# Shaping a minibinder for cytochrome c5

Cytochrome c5 from Azotobacter vinelandii is a small heme protein that carries electrons. The site considered here combines a short helical stretch with neighboring loops, presenting small side chains, a few leucines and exposed backbone.

Target sequence: GGGARSGDDVVAKYCNACHGTGLLNAPKVGDSAAWKTRADAKGGLDGLLAQSLSGLNAMPPKGTCADCSDDELKAAIGKMSGL

The starting binder, a helical design of 66 residues: ESLAERFLRILRRSPREGLRFIRELRRRGVSKQSLGRIITLGAIMAYEAGDVRAMRDILRLAKRLQ

A model of the two together, with the target as the first chain:
């Protein structure tokens, strides 16, 4: 895609399908406690990024955003988690 | 046609048939992780298409599988 996308734009297009609804126990947007628990287990926001790049359980790699940069994904995770 | 595309196509015709499709894959030995990926990819496609009905039906289906 063109230029850098905001975390909000990435969340709206790629993440909300599962993280906005909690599909299959995806940690919900804004559920800071659920996200913190996962972040603490994985090494913080950078660890969550690493998991999103490879995929985890039902979550496909990069949430299917093949052309998202690491920075774009990290911004999206930050927006969803509040971290 | 991927399994996720097939799942969504079937589910759009009939949510009951969509559930049957997932259960049949489970019976045939498809892992829980793979089934979760199929459901998730189907949900992403429905969401991108703006298909609110399919998204609602997938959410209901996922709850019944837990």
């Amino acid at each position: 895609g063109g230029g850098a996308r905001s975390g909000d734009d990435v969340v709206a297009k790629y993440c909300n399908a599962c993280h906005g609804t909690g599909l299959l126990n995806a940690p919900k947007v804004g559920d800071s406690a659920a996200w913190k628990t996962r972040a603490d287990a994985k090494g913080g926001l950078d660890g969550l990024l690493a998991q999103s790049l490879s995929g985890l359980n039902a979550m496909p790699p990069k949430g299917t955003c093949a052309d998202c940069s690491d920075d774009e994904l990290k911004a999206a995770i930050g927006k969803m988690s509040g971290l | 046609e991927s399994l996720a595309e097939r799942f969504l196509r079937i589910l759009r015709r009939s949510p009951r048939e969509g559930l049957r499709f997932i259960r049949e894959l489970r019976r045939r030995g498809v892992s829980k992780q793979s089934l979760g990926r199929i459901i998730t990819l189907g949900a992403i496609m429905a969401y991108e298409a703006g298909d609110v009905r399919a998204m609602r039906d997938i959410l209901r289906l996922a709850k019944r599988l837990q």

Every structure and binding outcome here comes from computation, with nothing measured in the lab. Each mutant is built on the best design so far, called the reference, and compared with it. Mutations are always in the binder.

## Serine 2 to threonine, threonine 40 to alanine, tyrosine 47 to aspartate

Ser2 lies in the binder's opening loop, and Thr40 and Tyr47 in helix 3. Their contacts are unknown, because the starting design cannot be placed reliably on the target.

This mutant's predicted binding outperforms the start, making it the reference. Ala40 grazes the target's Cys18, Leu23, Ala58 and Pro60, Asp47 rests against target Ala17, and Thr2 makes no lasting contact. Shedding the bulky tyrosine may help helix 3 settle, but no single mutation can take the credit.

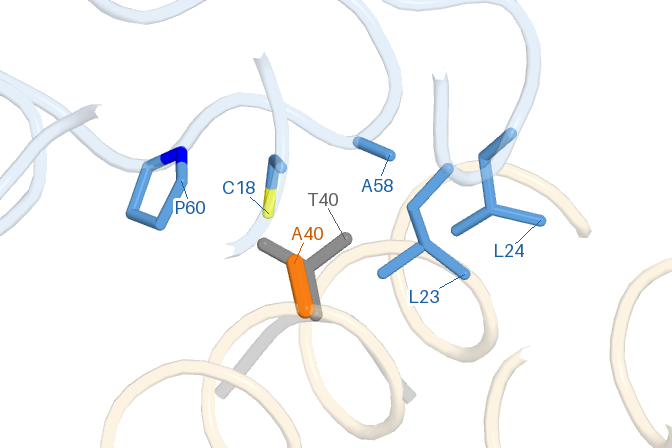
Threonine 40 to alanine near target Cys18, Leu23, Ala58 and Pro60, with the old side chain gray, the new one orange and target residues blue. These views use one predicted model apiece and draw its polar contacts as dashes; the text goes by what most predictions agree on, which may be fewer bonds.

## Arginine 37 to isoleucine, alanine 40 to isoleucine, isoleucine 44 to alanine

All three sit in helix 3. Arg37 hydrogen-bonds to the backbone of target Asn57 and leans on Ala58. Ala40 has the light contacts just described, while Ile44 brushes target residues including Tyr14 and Thr64.

In simulations, this mutant is predicted to bind far less favorably than the reference and has no dependable placement. Isoleucine cannot supply arginine's side-chain hydrogen bond, which may be part of the cost.

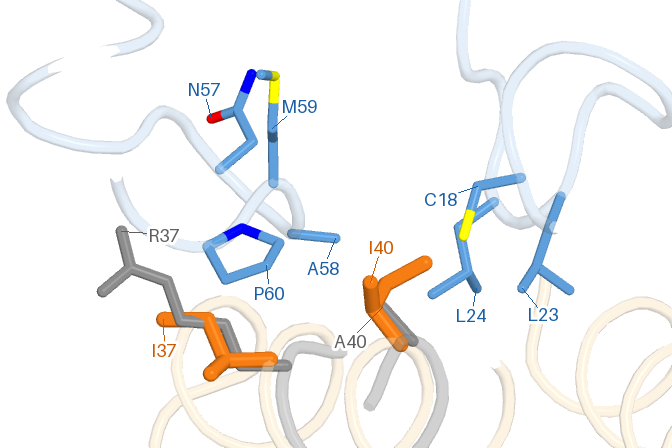
Alanine 40 to isoleucine and arginine 37 to isoleucine, with target Cys18, Asn57, Ala58 and Pro60.

## Glutamine 33 to leucine, methionine 55 to tyrosine

Gln33 in helix 3 lies against target Asn57, and Met55 in helix 4 against target Ala17.

The pair is predicted to make binding worse, and the binder's position becomes uncertain. Leucine may be a poor neighbor for a polar asparagine, or a rigid ring may not fit where flexible methionine does.

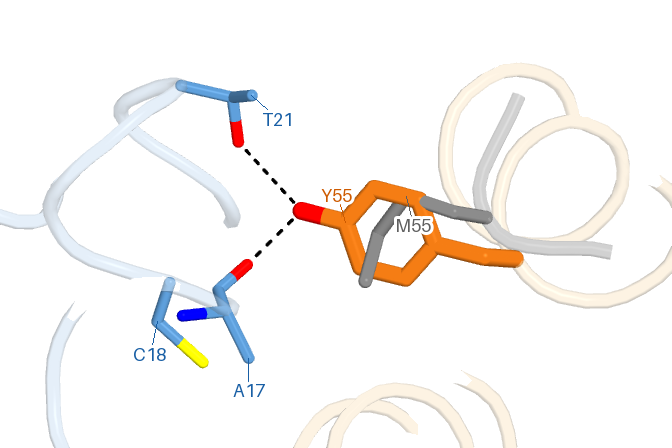
Methionine 55 to tyrosine, with target Ala17, Cys18 and Thr21.

## Isoleucine 39 to methionine, isoleucine 44 to tyrosine

On helix 3, Ile39 nestles against the target's Leu23 and Leu24, while Ile44 skims the surface around target Tyr14 and Thr64.

Modeled together, these mutations appear to impair binding, and no convincing complex emerges. Both replace a compact, branched side chain with a longer one, which could disturb the helix's fit.

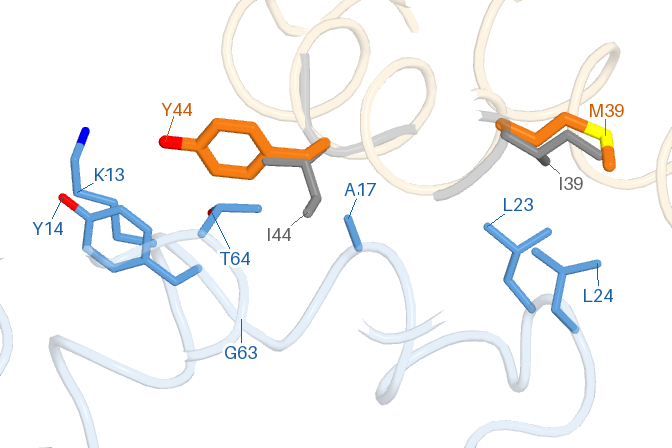
Isoleucine 44 to tyrosine and isoleucine 39 to methionine, with target Tyr14, Leu23, Leu24 and Thr64.

## Alanine 40 to threonine, valine 52 to proline

Ala40, only loosely in touch with the target, returns to its original threonine. Val52 in helix 4 has no consistent target contact.

The mutant surpasses the reference in predicted binding and replaces it. Thr40 presses against target Cys18 and Ala58 and hydrogen-bonds to the Ala58 backbone, while Arg37 gains contact with target Pro60. Threonine's pairing of a methyl and a hydroxyl plausibly suits this spot, although Pro52, still off the interface, could contribute indirectly.

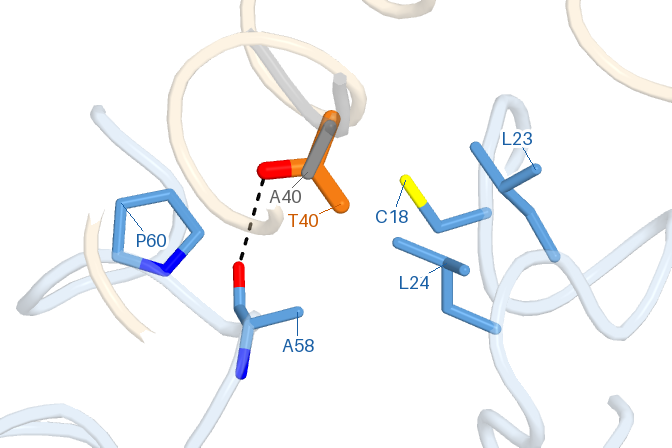
Alanine 40 to threonine, with target Cys18, Leu23, Ala58 and Pro60.

## Glutamine 33 to glutamate, aspartate 47 to arginine

These mutations alter charges along helix 3, where Gln33 meets target Asn57 and Asp47 meets target Ala17.

In the simulated complex, this mutant is predicted to bind less favorably than the reference. Glu33 keeps its contact, and Arg47 reaches the target's Asn16 and Ala17 while hydrogen-bonding to the Ala12 backbone. The added contacts do not explain the decline, but a positive charge near target Lys13 might.

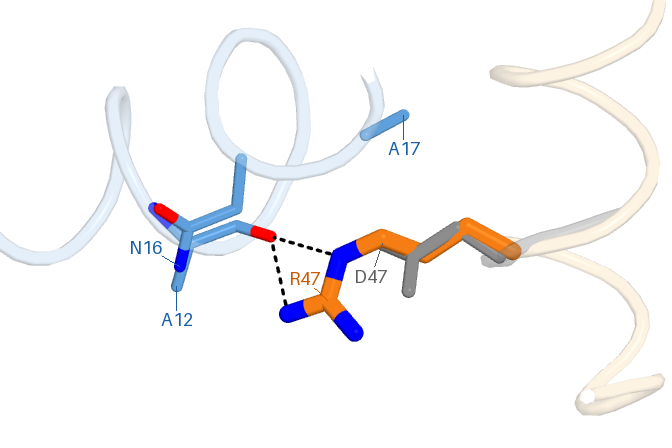
Aspartate 47 to arginine, with target Ala12, Asn16 and Ala17.

## Threonine 40 to tryptophan, leucine 41 to histidine, glutamine 66 to histidine

Thr40 bonds to the backbone of target Ala58, and its neighbor Leu41 covers target Pro60 and Thr64. The binder's last residue, Gln66, grazes target Asn25.

By prediction, these changes make a worse binder. Trp40 spreads across the target's Cys18, His19, Ala26 and Ala58 through Pro60, but loses the hydrogen bond. His41 retains only Thr64, which Ile44 now also presses against, and His66 still grazes Asn25. Wider coverage may not repay the lost bond and Leu41's contact with Pro60.

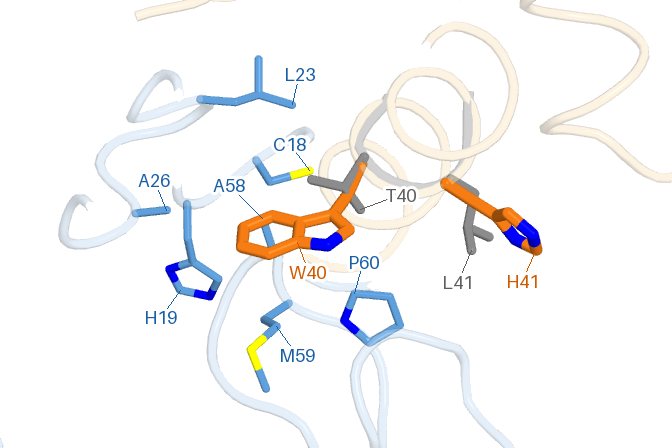
Threonine 40 to tryptophan and leucine 41 to histidine, with target Cys18, His19, Ala58 and Pro60.

## Arginine 26 to lysine, threonine 40 to serine, aspartate 47 to tyrosine

Arg26 in helix 2 has no regular target partner. Thr40 sits against target Cys18 and Ala58, and Asp47 against target Ala17.

As modeled, this combination seems to weaken binding. Ser40 keeps the backbone hydrogen bond but loses threonine's packing. Tyr47 touches target Asn16 and Ala17 and bonds to the Ala12 backbone, while Lys26 stays uninvolved. Arg37 shifts from target Ala58 to Met59, and Leu41 loses target Pro60. The missing methyl at position 40 is one of several possible causes.

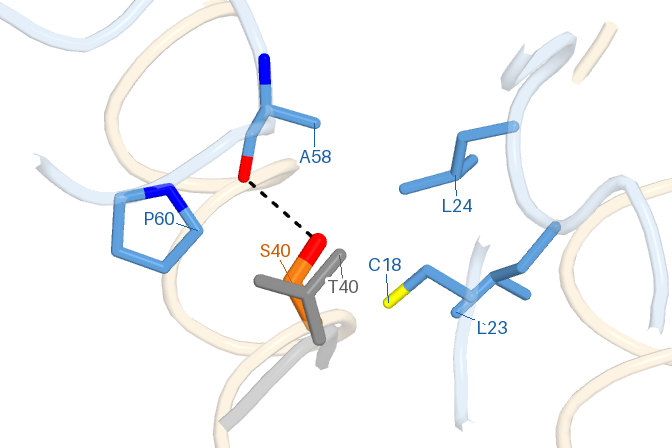
Threonine 40 to serine, with target Cys18, Leu23, Ala58 and Pro60.

## Glutamine 33 to glutamate, arginine 37 to isoleucine, isoleucine 44 to tyrosine

Gln33 and Arg37 both engage target Asn57, with Arg37 also lying across Ala58 and Pro60. Ile44 lightly touches the target around Lys13 and Thr64.

Predicted binding falls far short of the reference, with no trustworthy arrangement of the two chains. This is another large setback involving Arg37, suggesting that its hold on the target loop matters, though the other mutations may share the blame.

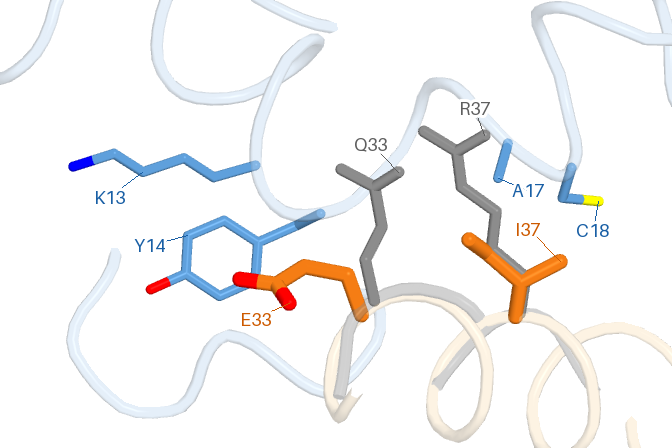
Arginine 37 to isoleucine and glutamine 33 to glutamate, with the reference overlaid on the mutant's pose and target Lys13, Tyr14, Ala17 and Cys18 drawn.

## Threonine 2 to serine, glycine 18 to alanine, threonine 40 to serine

The binder's Thr2 and its helix 2 residue Gly18 make no persistent target contact. Thr40 both packs and hydrogen-bonds at the interface.

The computed complex is less favorable than the reference. Ser2 and Ala18 stay off the target, and Ser40 again keeps its bond while giving up packing against target Cys18 and Ala58. The repetition strengthens the case for threonine's methyl group without isolating it.

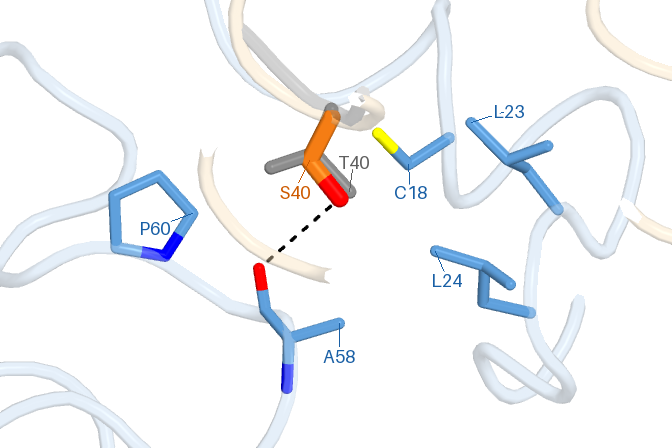
Threonine 40 to serine, beside target Cys18, Leu24, Ala58 and Pro60.

## Leucine 41 to arginine, leucine 61 to valine

Leu41 lies on target Pro60 and Thr64, whereas Leu61 in helix 4 has no stable contact across the interface.

These mutations make the design a far better predicted binder, and it becomes the reference. Arg41 touches the same two residues and Val61 still touches none, so the contacts leave the gain unexplained. Either mutation, or both, could be responsible.

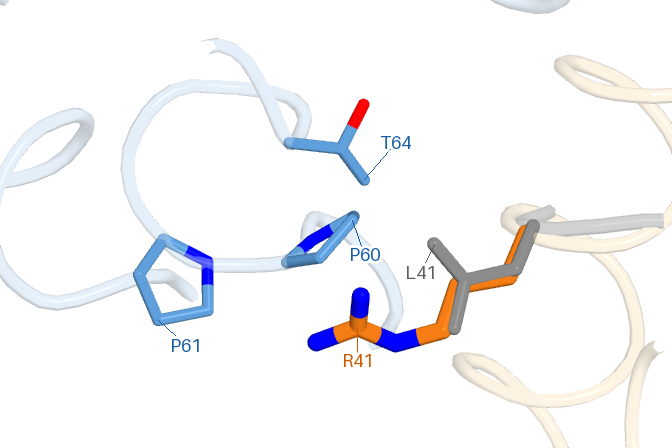
Leucine 41 to arginine, with target Pro60, Pro61 and Thr64.

## Arginine 37 to leucine, alanine 62 to phenylalanine

Arg37 holds the target loop at Asn57, Ala58 and Pro60. Ala62 in helix 4 abuts target Leu24.

When modeled, the pair appears to impair binding severely, leaving no reliable placement. Like isoleucine, leucine cannot replace arginine's hydrogen bond, and phenylalanine may also crowd Leu24.

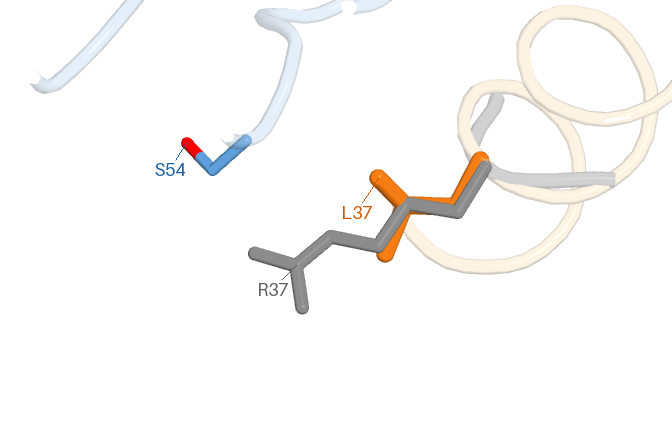
Arginine 37 to leucine, with the reference overlaid on the mutant's pose and target Ser54 drawn.

## Arginine 41 to leucine, glutamate 48 to aspartate

Arg41 spans target Pro60 and Thr64. Farther along helix 3, Glu48 just reaches target Lys13.

This mutant's predicted binding underperforms the reference. Leu41 only brushes its two partners and Asp48 loses touch with Lys13, although Gln66 gains a hydrogen bond to target Asn25. Looser packing or weaker attraction to the lysine could account for the drop.

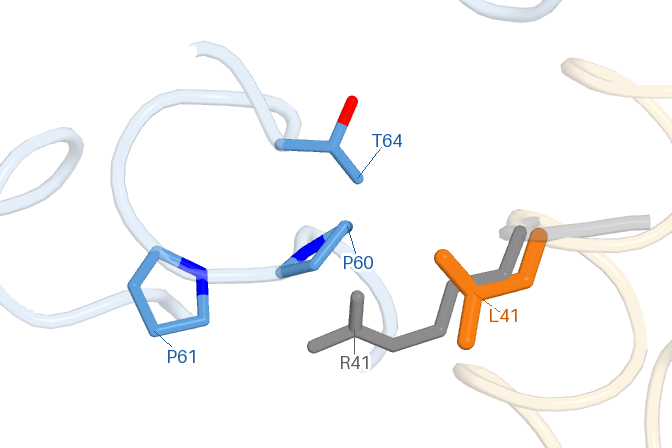
Arginine 41 to leucine, with target Pro60, Pro61 and Thr64.

## Arginine 41 to isoleucine, glutamine 66 to asparagine

Arg41 again starts against target Pro60 and Thr64, while Gln66 skims target Leu24 and Asn25.

In simulations, the mutant is predicted to bind about as favorably as the reference, which stays in place. Ile41 keeps the Pro60 contact, and Asn66 has no steady partner. Arginine's charge therefore seems dispensable here, and firm contact with Pro60 may matter more.

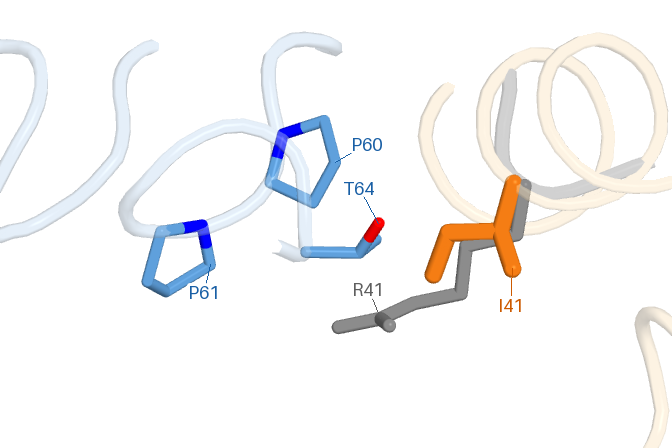
Arginine 41 to isoleucine, with target Pro60, Pro61 and Thr64.

## Threonine 2 to serine, glutamine 33 to glutamate, aspartate 47 to tyrosine

Thr2 is off the interface, Gln33 touches target Asn57, and Asp47 touches target Ala17.

Together, the changes are expected to make binding worse. Ser2 remains free, Glu33 keeps Asn57, and Tyr47 adds target Asn16. Arg37 also picks up target Gly55, and Glu48 settles against target Lys13. These gains do not explain the result, which may reflect the altered charges at positions 33 and 47.

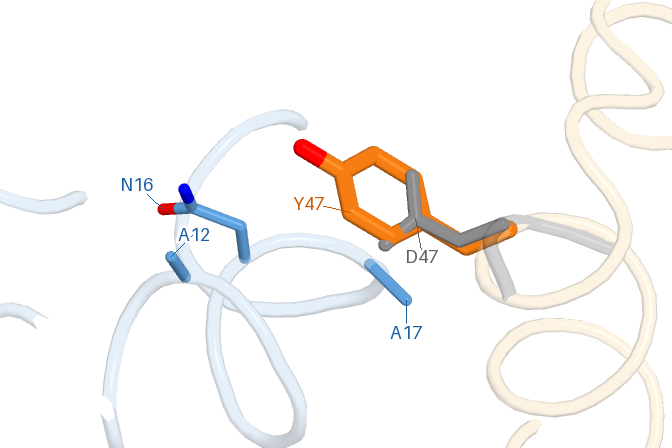
Aspartate 47 to tyrosine, with target Ala12, Asn16 and Ala17.

## The resulting design and what the target wants

The best design overall is the mutant that introduces leucine 41 to arginine and leucine 61 to valine. It also inherits serine 2 to threonine, tyrosine 47 to aspartate and valine 52 to proline, with threonine restored at position 40. Its predicted binding is far better than the start's, and its interface is modeled with moderate confidence.

Final sequence: ETLAERFLRILRRSPREGLRFIRELRRRGVSKQSLGRIITRGAIMADEAGDPRAMRDILRVAKRLQ

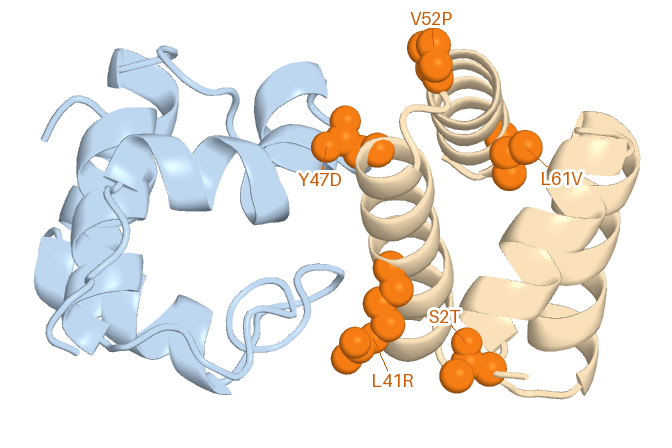
The final complex, with the target pale blue, the binder pale orange and side chains that differ from the start as orange spheres.

The predictions favor an interface carried by binder helix 3. Arginine at 37 and threonine at 40 combine packing with hydrogen bonds to the target backbone at Asn57 and Ala58. Position 41 suits a side chain that rests firmly on target Pro60, as arginine and isoleucine do. Around these, the models favor neutral, polar Gln33 beside target Asn57, compact Ile44 on target Thr64, and short, acidic Asp47 by target Ala17.

A largely hydrophobic patch completes the interface. Binder Ile39 meets target Leu23 and Leu24. From helix 4, Ile58 and Leu59 cover Leu23, Leu59 also reaches target Thr21, and the small Ala62 fits against Leu24.

The predictions disfavor aliphatic replacements for Arg37, serine or tryptophan at 40, aromatic rings at 44, 55 or 62, and arginine or tyrosine at 47. Because every mutant combines several changes, these preferences remain inferences. Extra contacts alone are a poor guide here, since several mutants touch more of the target yet are predicted to bind less well.